Designing a minibinder against a Thiothrix WGR domain-containing protein

How can a small helical protein hold on to a surface where positive charges lie among aromatic rings and exposed backbone? This site on the target, a WGR domain-containing protein from Thiothrix, poses that problem. Its arginines and lysines are comfortable in water, and a binder that covers them must compensate for the water it displaces. All structures and outcomes described here come from computation, and none has been measured in the laboratory.

Target sequence: MYTSRLWVHPEKRRYYRASVYKDLLGHWVMVRDWGSLDTKLGGTKTELLAGFGQGKAQLEAVGKRRANHRYQLVEADGIGLGIC

Starting binder: SREERAREVVEELYEKFKDDGKKSLAVKLQMVKERMKAAESEDEEEQAIEEGLRLLEQAGGDEELREKLERIAEIPSGEPAEERIRTLREALQ

Co-folded model of the target and the binder:
């Protein structure tokens, strides 16, 4: 089971991806990837989550911040995700 | 800490090579990667990417320099500090 959202800033040529899933050891994690669409420059961070609820709340917060920075939601995978 | 030492090494390399136009770009790009790893907010992440893209643009049409900068740019954030420094030193040769 996983949940993933991808935002893109078309003018700046940037992306931001956030994914929430339960790993093979049974831990809930959030993985964030961000970077340039036109180069290999980017970063990634992984953090442990207490559970799906925290992951859903964090995805909503990320979505609000991405919208405030003019990113557009371009992909949303997983069950029950709405556009925020 | 190892991460703190790595930042100090990168700063030392910057002082050593700041007057070498090509090598200074490689060190500056590594400094950007360290800032991305240390960023505490999404705004800091965005600011670091902006600087990194400007550095990559400064390579211009120099394909050898661009290839070295792209190798630095693609290093995963999770790579240990020692390996990140080793890769930078290789790019500086």
């Amino acid at each position: 089971m996983y949940t993933s959202r991808l935002w893109v800033h078309p003018e700046k040529r940037r992306y931001y991806r956030a994914s929430v899933y339960k790993d093979l050891l049974g831990h809930w994690v959030m993985v964030r990837d961000w970077g340039s669409l036109d180069t290999k420059l980017g970063g990634t961070k992984t953090e442990l989550l207490a559970g799906f609820g925290q992951g859903k709340a964090q995805l909503e917060a990320v979505g609000k911040r991405r919208a405030n920075h003019r990113y557009q939601l371009v992909e949303a995978d997983g069950i029950g995700l709405g556009i925020c | 800490s190892r991460e703190e030492r790595a930042r100090e090494v990168v700063e030392e390399l910057y002082e050593k090579f700041k007057d070498d136009g090509k090598k200074s770009l490689a060190v500056k790009l590594q400094m950007v990667k360290e800032r991305m790893k240390a960023a505490e907010s999404e705004d800091e992440e965005e600011q670091a990417i902006e600087e990194g893209l400007r550095l990559l643009e400064q390579a211009g049409g120099d394909e050898e320099l661009r290839e070295k900068l792209e190798r630095i740019a693609e290093i995963p954030s999770g790579e240990p500090a020692e390996e990140r420094i080793r890769t930078l030193r290789e790019a500086l040769q």

In the starting model, binder helix 3 lies across the site. Its E42, E45, E46 and E50 face basic target residues, while I49, L53 and L56 rest near target T39 and L41. Helices 2 and 4 add flanking contacts. Each trial makes one or more swaps in the binder and is compared with the parent sequence, the best design up to that point.

What does E50D/E79A do? The modelled interface improves. Binder E50 in helix 3 forms salt bridges with target K12 and R14, and the shorter aspartate keeps the link to R14 in this model. Loop position 79 has no lasting target contact before or after. The contacts do not clearly explain the gain, and neither swap can be credited alone. Both enter the parent sequence.

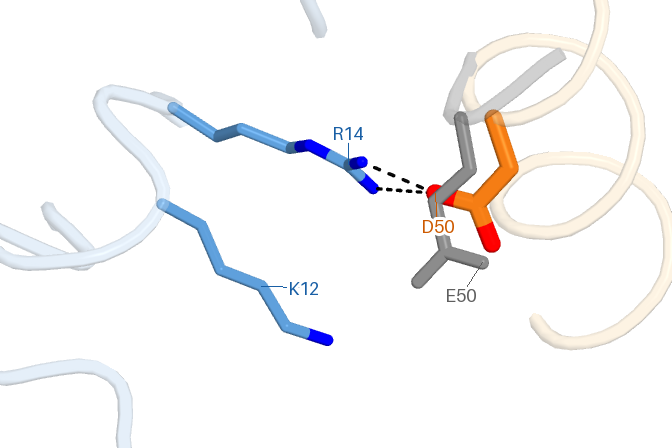
E50D beside target K12 and R14, with the old side chain in gray, the new one in orange and target residues in blue. In every panel, a dashed line is a polar contact in that particular model; the text follows the consensus of the predictions, so the two can differ.

How does A6I/E40V/E45Q fare? It scores far below the parent sequence and is set aside. Binder E45 in helix 3 pairs with target R32 and leans against W34, whereas loop residue E40 only grazes the target and A6 in helix 1 makes no steady contact. The variant cannot be placed reliably. Losing the charge at 45 is a plausible cause, though the other swaps may contribute.

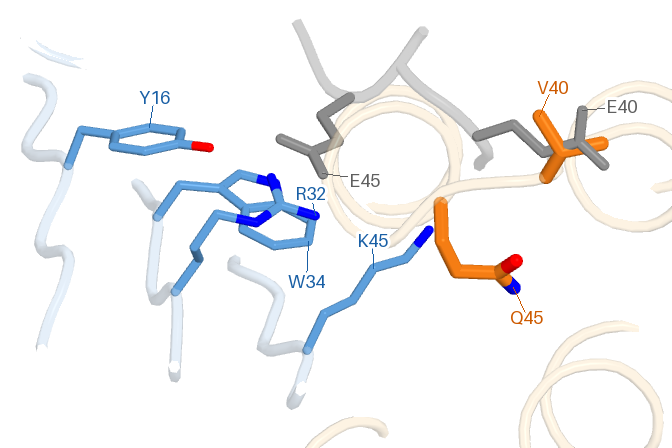
E45Q and E40V overlaid on the parent pose, with target Y16, R32, W34 and K45.

What happens with E46Q? This swap is predicted to be severely damaging. In helix 3, binder E46 bridges target R14 and R66 and hydrogen-bonds to Y71; with glutamine, no dependable bound arrangement emerges. The amide has nearly the same size and can still form hydrogen bonds, so the negative charge is probably what matters. E46 stays.

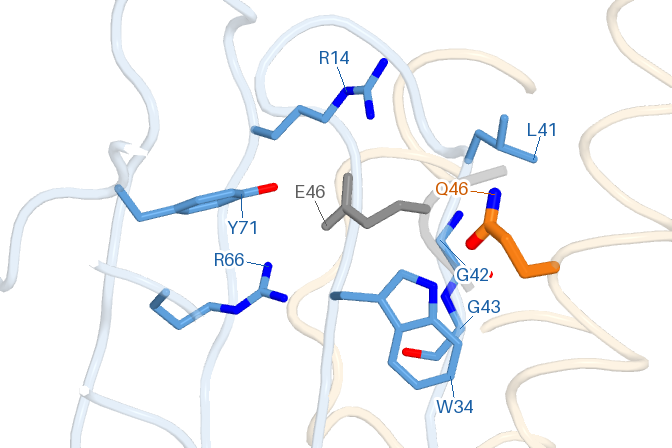
E46Q overlaid on the parent pose, with target residues including R14, R66 and Y71.

Where does S1G/S77D rank? It comes out about level, and the parent sequence is unchanged. Binder position 1 has no steady target contact either way. In the loop at 77, aspartate preserves serine's hydrogen bond to the backbone of target T44 and adds contact with G43. Either small polar side chain appears to serve.

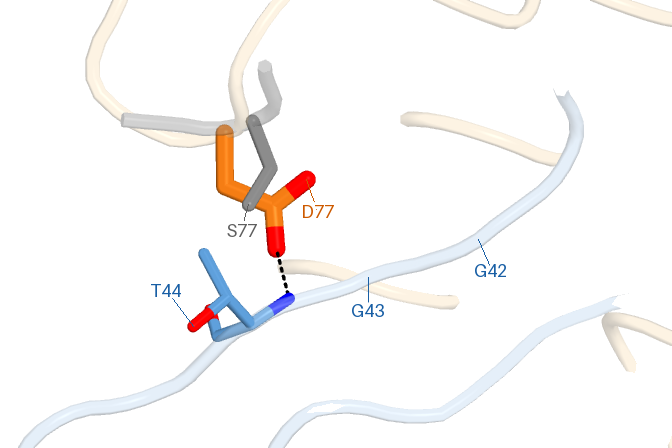
S77D next to target G42, G43 and T44.

What is the effect of G60A? The calculation strongly disfavors it, so glycine remains. Binder G60 sits in a loop without persistent target contact, yet the alanine variant has no trustworthy docked position. Contacts do not explain this. Glycine can adopt backbone angles that strain other residues, and the turn between helices 3 and 4 may need that freedom.

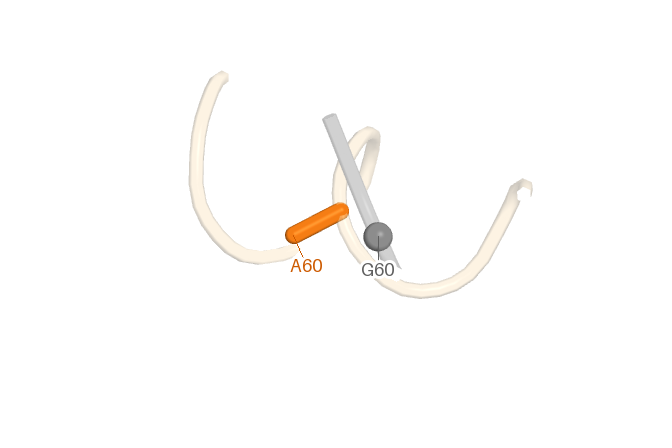
G60A in the binder, with no target residue near enough to be drawn.

How does the model respond to E45L? The modelled interface deteriorates sharply, and the swap is dropped. Leucine could in principle cover target W34 as the glutamate does, but it cannot pair with target R32, and the binder's placement becomes uncertain. This isolated swap suggests that nonpolar bulk is a poor substitute for the acid at 45.

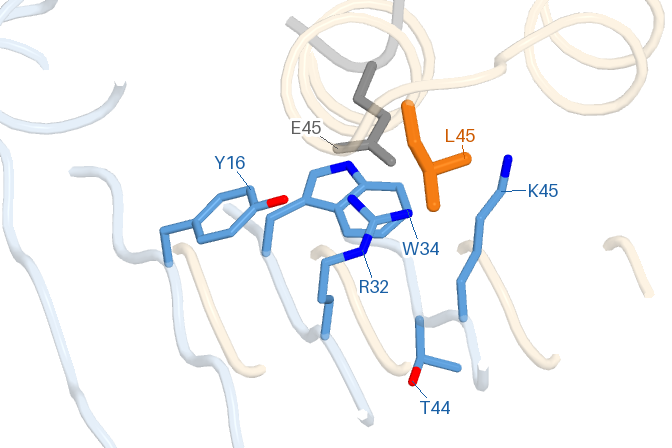
E45L overlaid on the parent pose, with target Y16, R32, W34, T44 and K45.

What comes of E45W/L53Y/L56Q? The combination scores far below the parent sequence and is not kept. Besides removing the acid at 45, it alters binder L53, which touches target T39 and L41, and L56, which touches T39. The aromatic rings could crowd this face of helix 3, but without a reliable complex the damage cannot be apportioned.

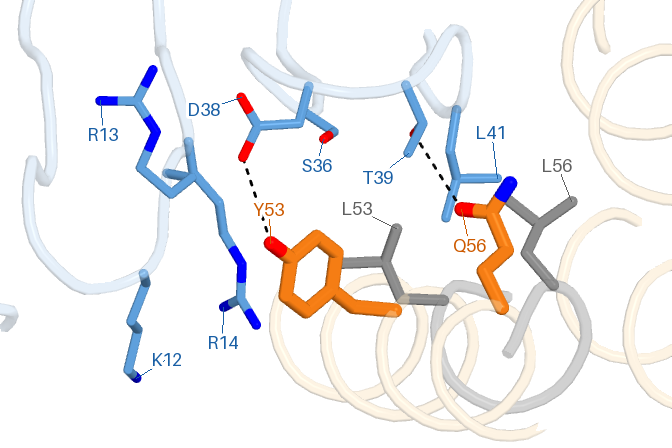
L53Y and L56Q near target residues including R14, T39 and L41.

And E46R/I49R? This pair is heavily disfavored and goes no further. Binder E46 normally pairs with target arginines, and I49 nestles against target R14, W34 and G35. The variant's position is unresolved. Bringing positive charges to an already basic patch probably causes repulsion, although neither swap is tested separately.

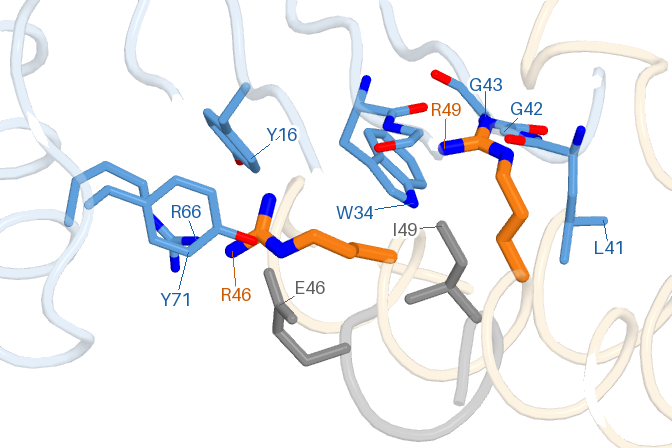
E46R and I49R overlaid on the parent pose, with target residues including W34, G35, R66 and Y71.

What does L56S change? It is predicted to be highly damaging, so leucine is retained. Binder L56 rests on target T39, and the serine variant yields no convincing complex. That is a large effect for a modest contact, so the leucine may also support helix 3 or the binder's core, roles that a small polar side chain fills poorly.

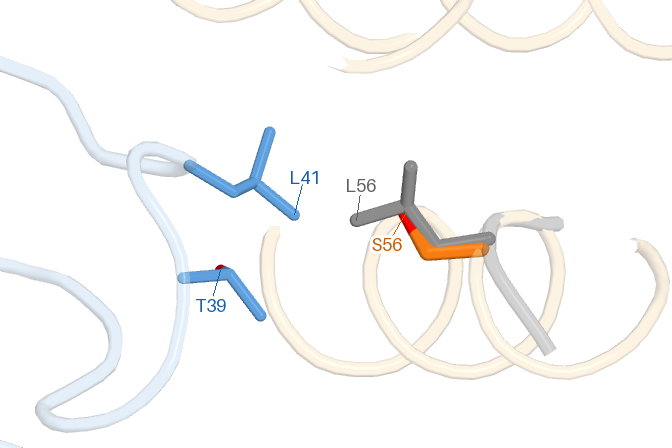
L56S beside target T39 and L41.

How does L53D/E70L/S77D compare? It scores above the parent sequence, and all three swaps are carried forward. Binder position 53 trades packing against target T39 and L41 for a salt bridge with R14. In helix 4, position 70 gives up a hydrogen bond to the backbone of target K40, and its new leucine settles against T39. Binder D77 only skims target G42 and G43 here. Leucine may take over the surface that position 53 vacates while the new acid engages the arginine, but the individual contributions are unknown.

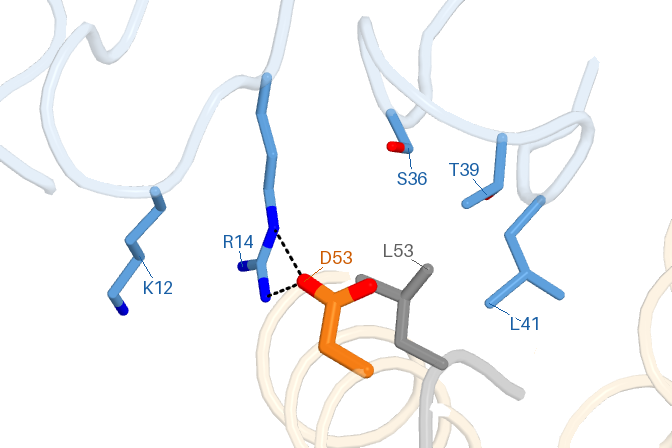
L53D with target K12, R14, S36, T39 and L41.

What follows from I49M? The swap is predicted to be advantageous and joins the parent sequence. In the middle of helix 3, methionine keeps isoleucine's contacts with target R14, W34, G35 and L41, reaches S36 as well, and gains a backbone hydrogen bond with R14. Elsewhere, binder M36 gains a backbone hydrogen bond with target K45, and target R32 switches partners from binder E42 to E45. A longer, flexible, unbranched chain seems to follow this surface more closely.

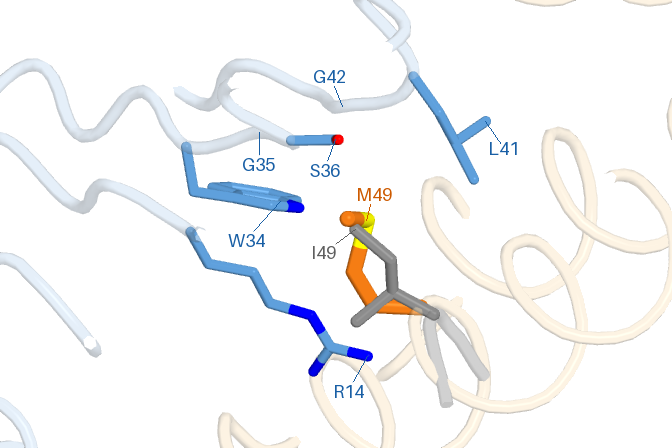
I49M among target R14, W34, G35, S36, L41 and G42.

What does the calculation make of A39L/A73K? It strongly disfavors the pair, which is discarded. Binder loop position 39 retains its backbone hydrogen bond with target K45. In helix 4, lysine at 73 extends beyond alanine's contact with target L41 to T39 and K40. Meanwhile, binder L70 loses target T39, and M36 loses target W34 and K45. Added bulk, or a positive charge near target K40, may shift the binder.

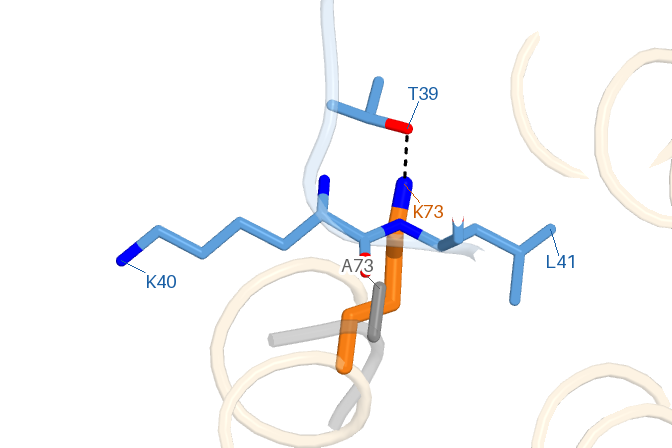
A73K beside target T39, K40 and L41.

What about R66E in the binder? The charge reversal is predicted to be tolerated, with no clear gain, and is not adopted. This helix 4 arginine only brushes target T39, and glutamate makes no steady contact. Extra negative charge seems to bring little when it has no partner.

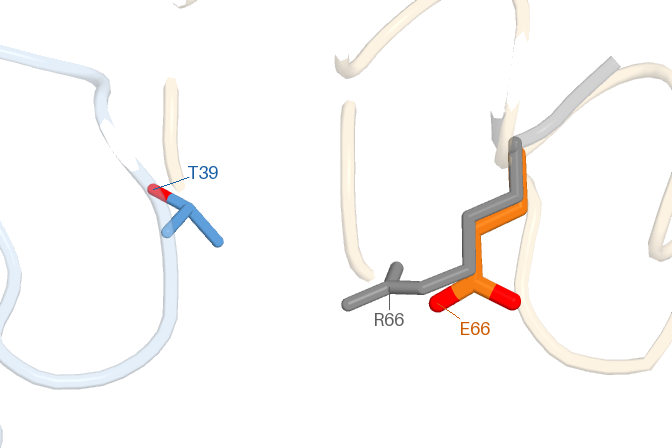
Binder swap R66E near target T39.

How does M36I/A39D turn out? The modelled interface deteriorates, and the parent sequence stands. In helix 2, binder M36 touches target W34 and G42 and makes a backbone hydrogen bond with K45; isoleucine keeps only W34. Binder D39 preserves alanine's backbone bond to target K45. The shorter, branched chain at 36 may fit less well, but the aspartate could share responsibility.

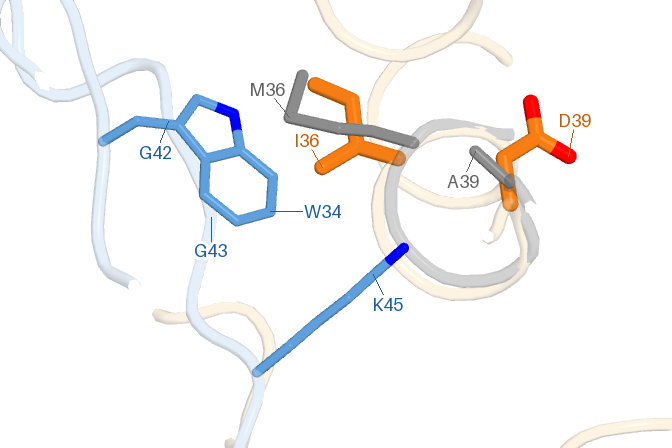
M36I and A39D with target W34, G42, G43 and K45.

Where does A39Y land? It scores below the parent sequence, so alanine stays. The backbone hydrogen bond with target K45 persists, and the ring finds no steady partner. Binder M36 and E42 even gain contacts, so these do not explain the decline. Every variant with a larger residue at 39 ranks lower, suggesting that this loop prefers a small one.

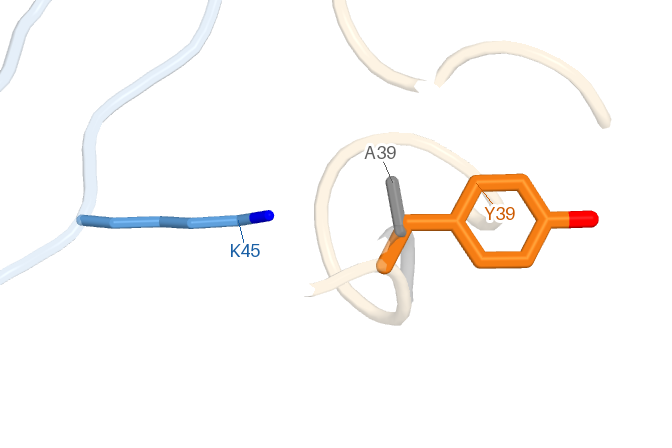
A39Y beside target K45.

What results from E42D? The ranking is essentially unchanged, and E42 is kept. At the beginning of helix 3, aspartate maintains the salt bridges with target R65 and R66, loses the hydrogen bond to Y16 and picks up R32. The exchange appears roughly even, with either acid suiting this arginine cluster.

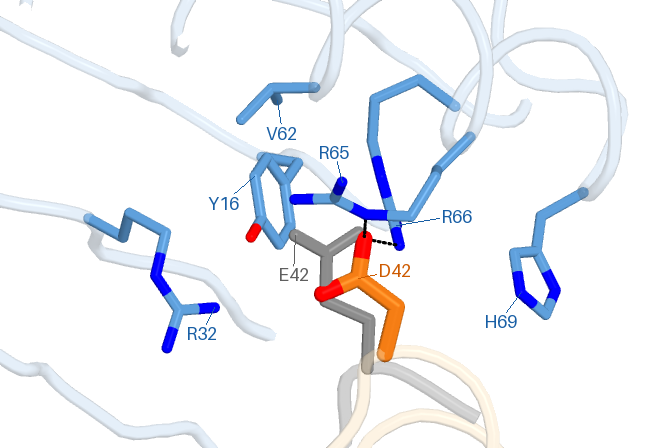
E42D with target Y16, R32, V62, R65, R66 and H69.

How does K37R/E45I/D50A perform? It is disfavored by the calculation and left behind. Binder position 37 in helix 2 goes from grazing target K45 to a backbone hydrogen bond with it. Isoleucine at 45 still covers target W34 but forfeits the salt bridges to R32 and K45. Alanine at 50 loses those that D50 now makes with target K12 and R14. The missing charge pairs probably outweigh the added contacts.

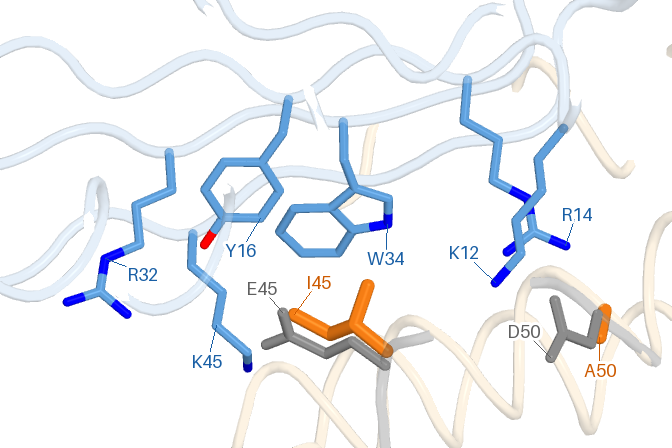
E45I and D50A with target K12, R14, Y16, R32, W34 and K45.

What is the outcome of E45L/E46M? It scores far below the parent sequence and is rejected. Binder L45 retains only target W34, while M46 scarcely reaches target R14 and Y71. The salt bridges at both positions vanish, as does the hydrogen bond from binder D43 to target H69. This agrees with the single swaps at 45 and 46, which also point to a need for charge.

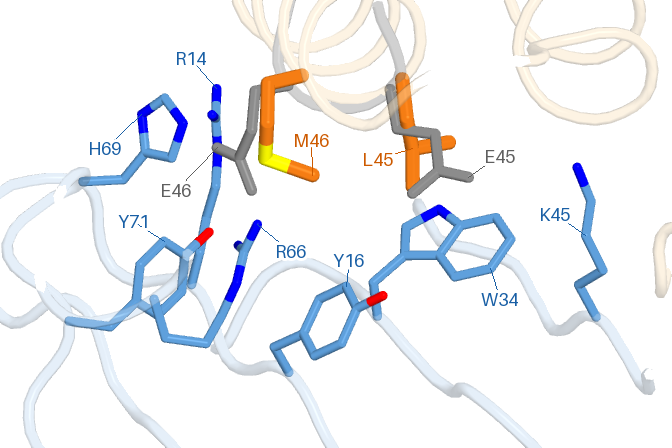
E45L and E46M with target R14, Y16, W34, K45, R66, H69 and Y71.

The best design overall carries I49M/E50D/L53D/E70L/S77D/E79A. It scores far above the start, and its interface is predicted with confidence.

Final binder: SREERAREVVEELYEKFKDDGKKSLAVKLQMVKERMKAAESEDEEEQAMDEGDRLLEQAGGDEELREKLLRIAEIPDGAPAEERIRTLREALQ

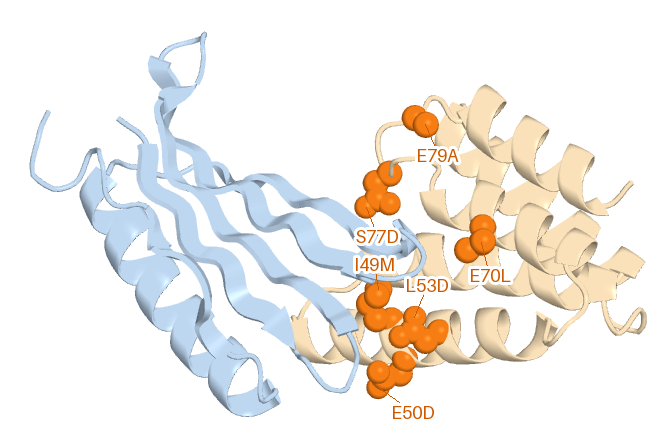
The whole final complex, with the target in pale blue, the binder in pale orange and side chains that differ from the start as orange spheres.

What does this target want from a binder? The predictions favor an acidic helix 3 with a nonpolar center. Glutamate at 45 pairs with target R32 and K45, and glutamate at 46 with target R14 and R66. Either acid serves at 42, while aspartates at 50 and 53, each introduced alongside other swaps, gather around target R14. Methionine is preferred to isoleucine at 49, where it lies across target W34, G35, S36 and L41. Around this center, the favored design places M36 against target W34 and G42, and L56 and L70 against target T39, with a small polar residue at 77.

The predictions argue against removing the charge at binder position 45 or 46, shrinking L56 to serine, or replacing the loop glycine at 60. They also favor keeping position 39 small and, on the weaker evidence of combined swaps, keeping long basic side chains away from 46, 49 and 73.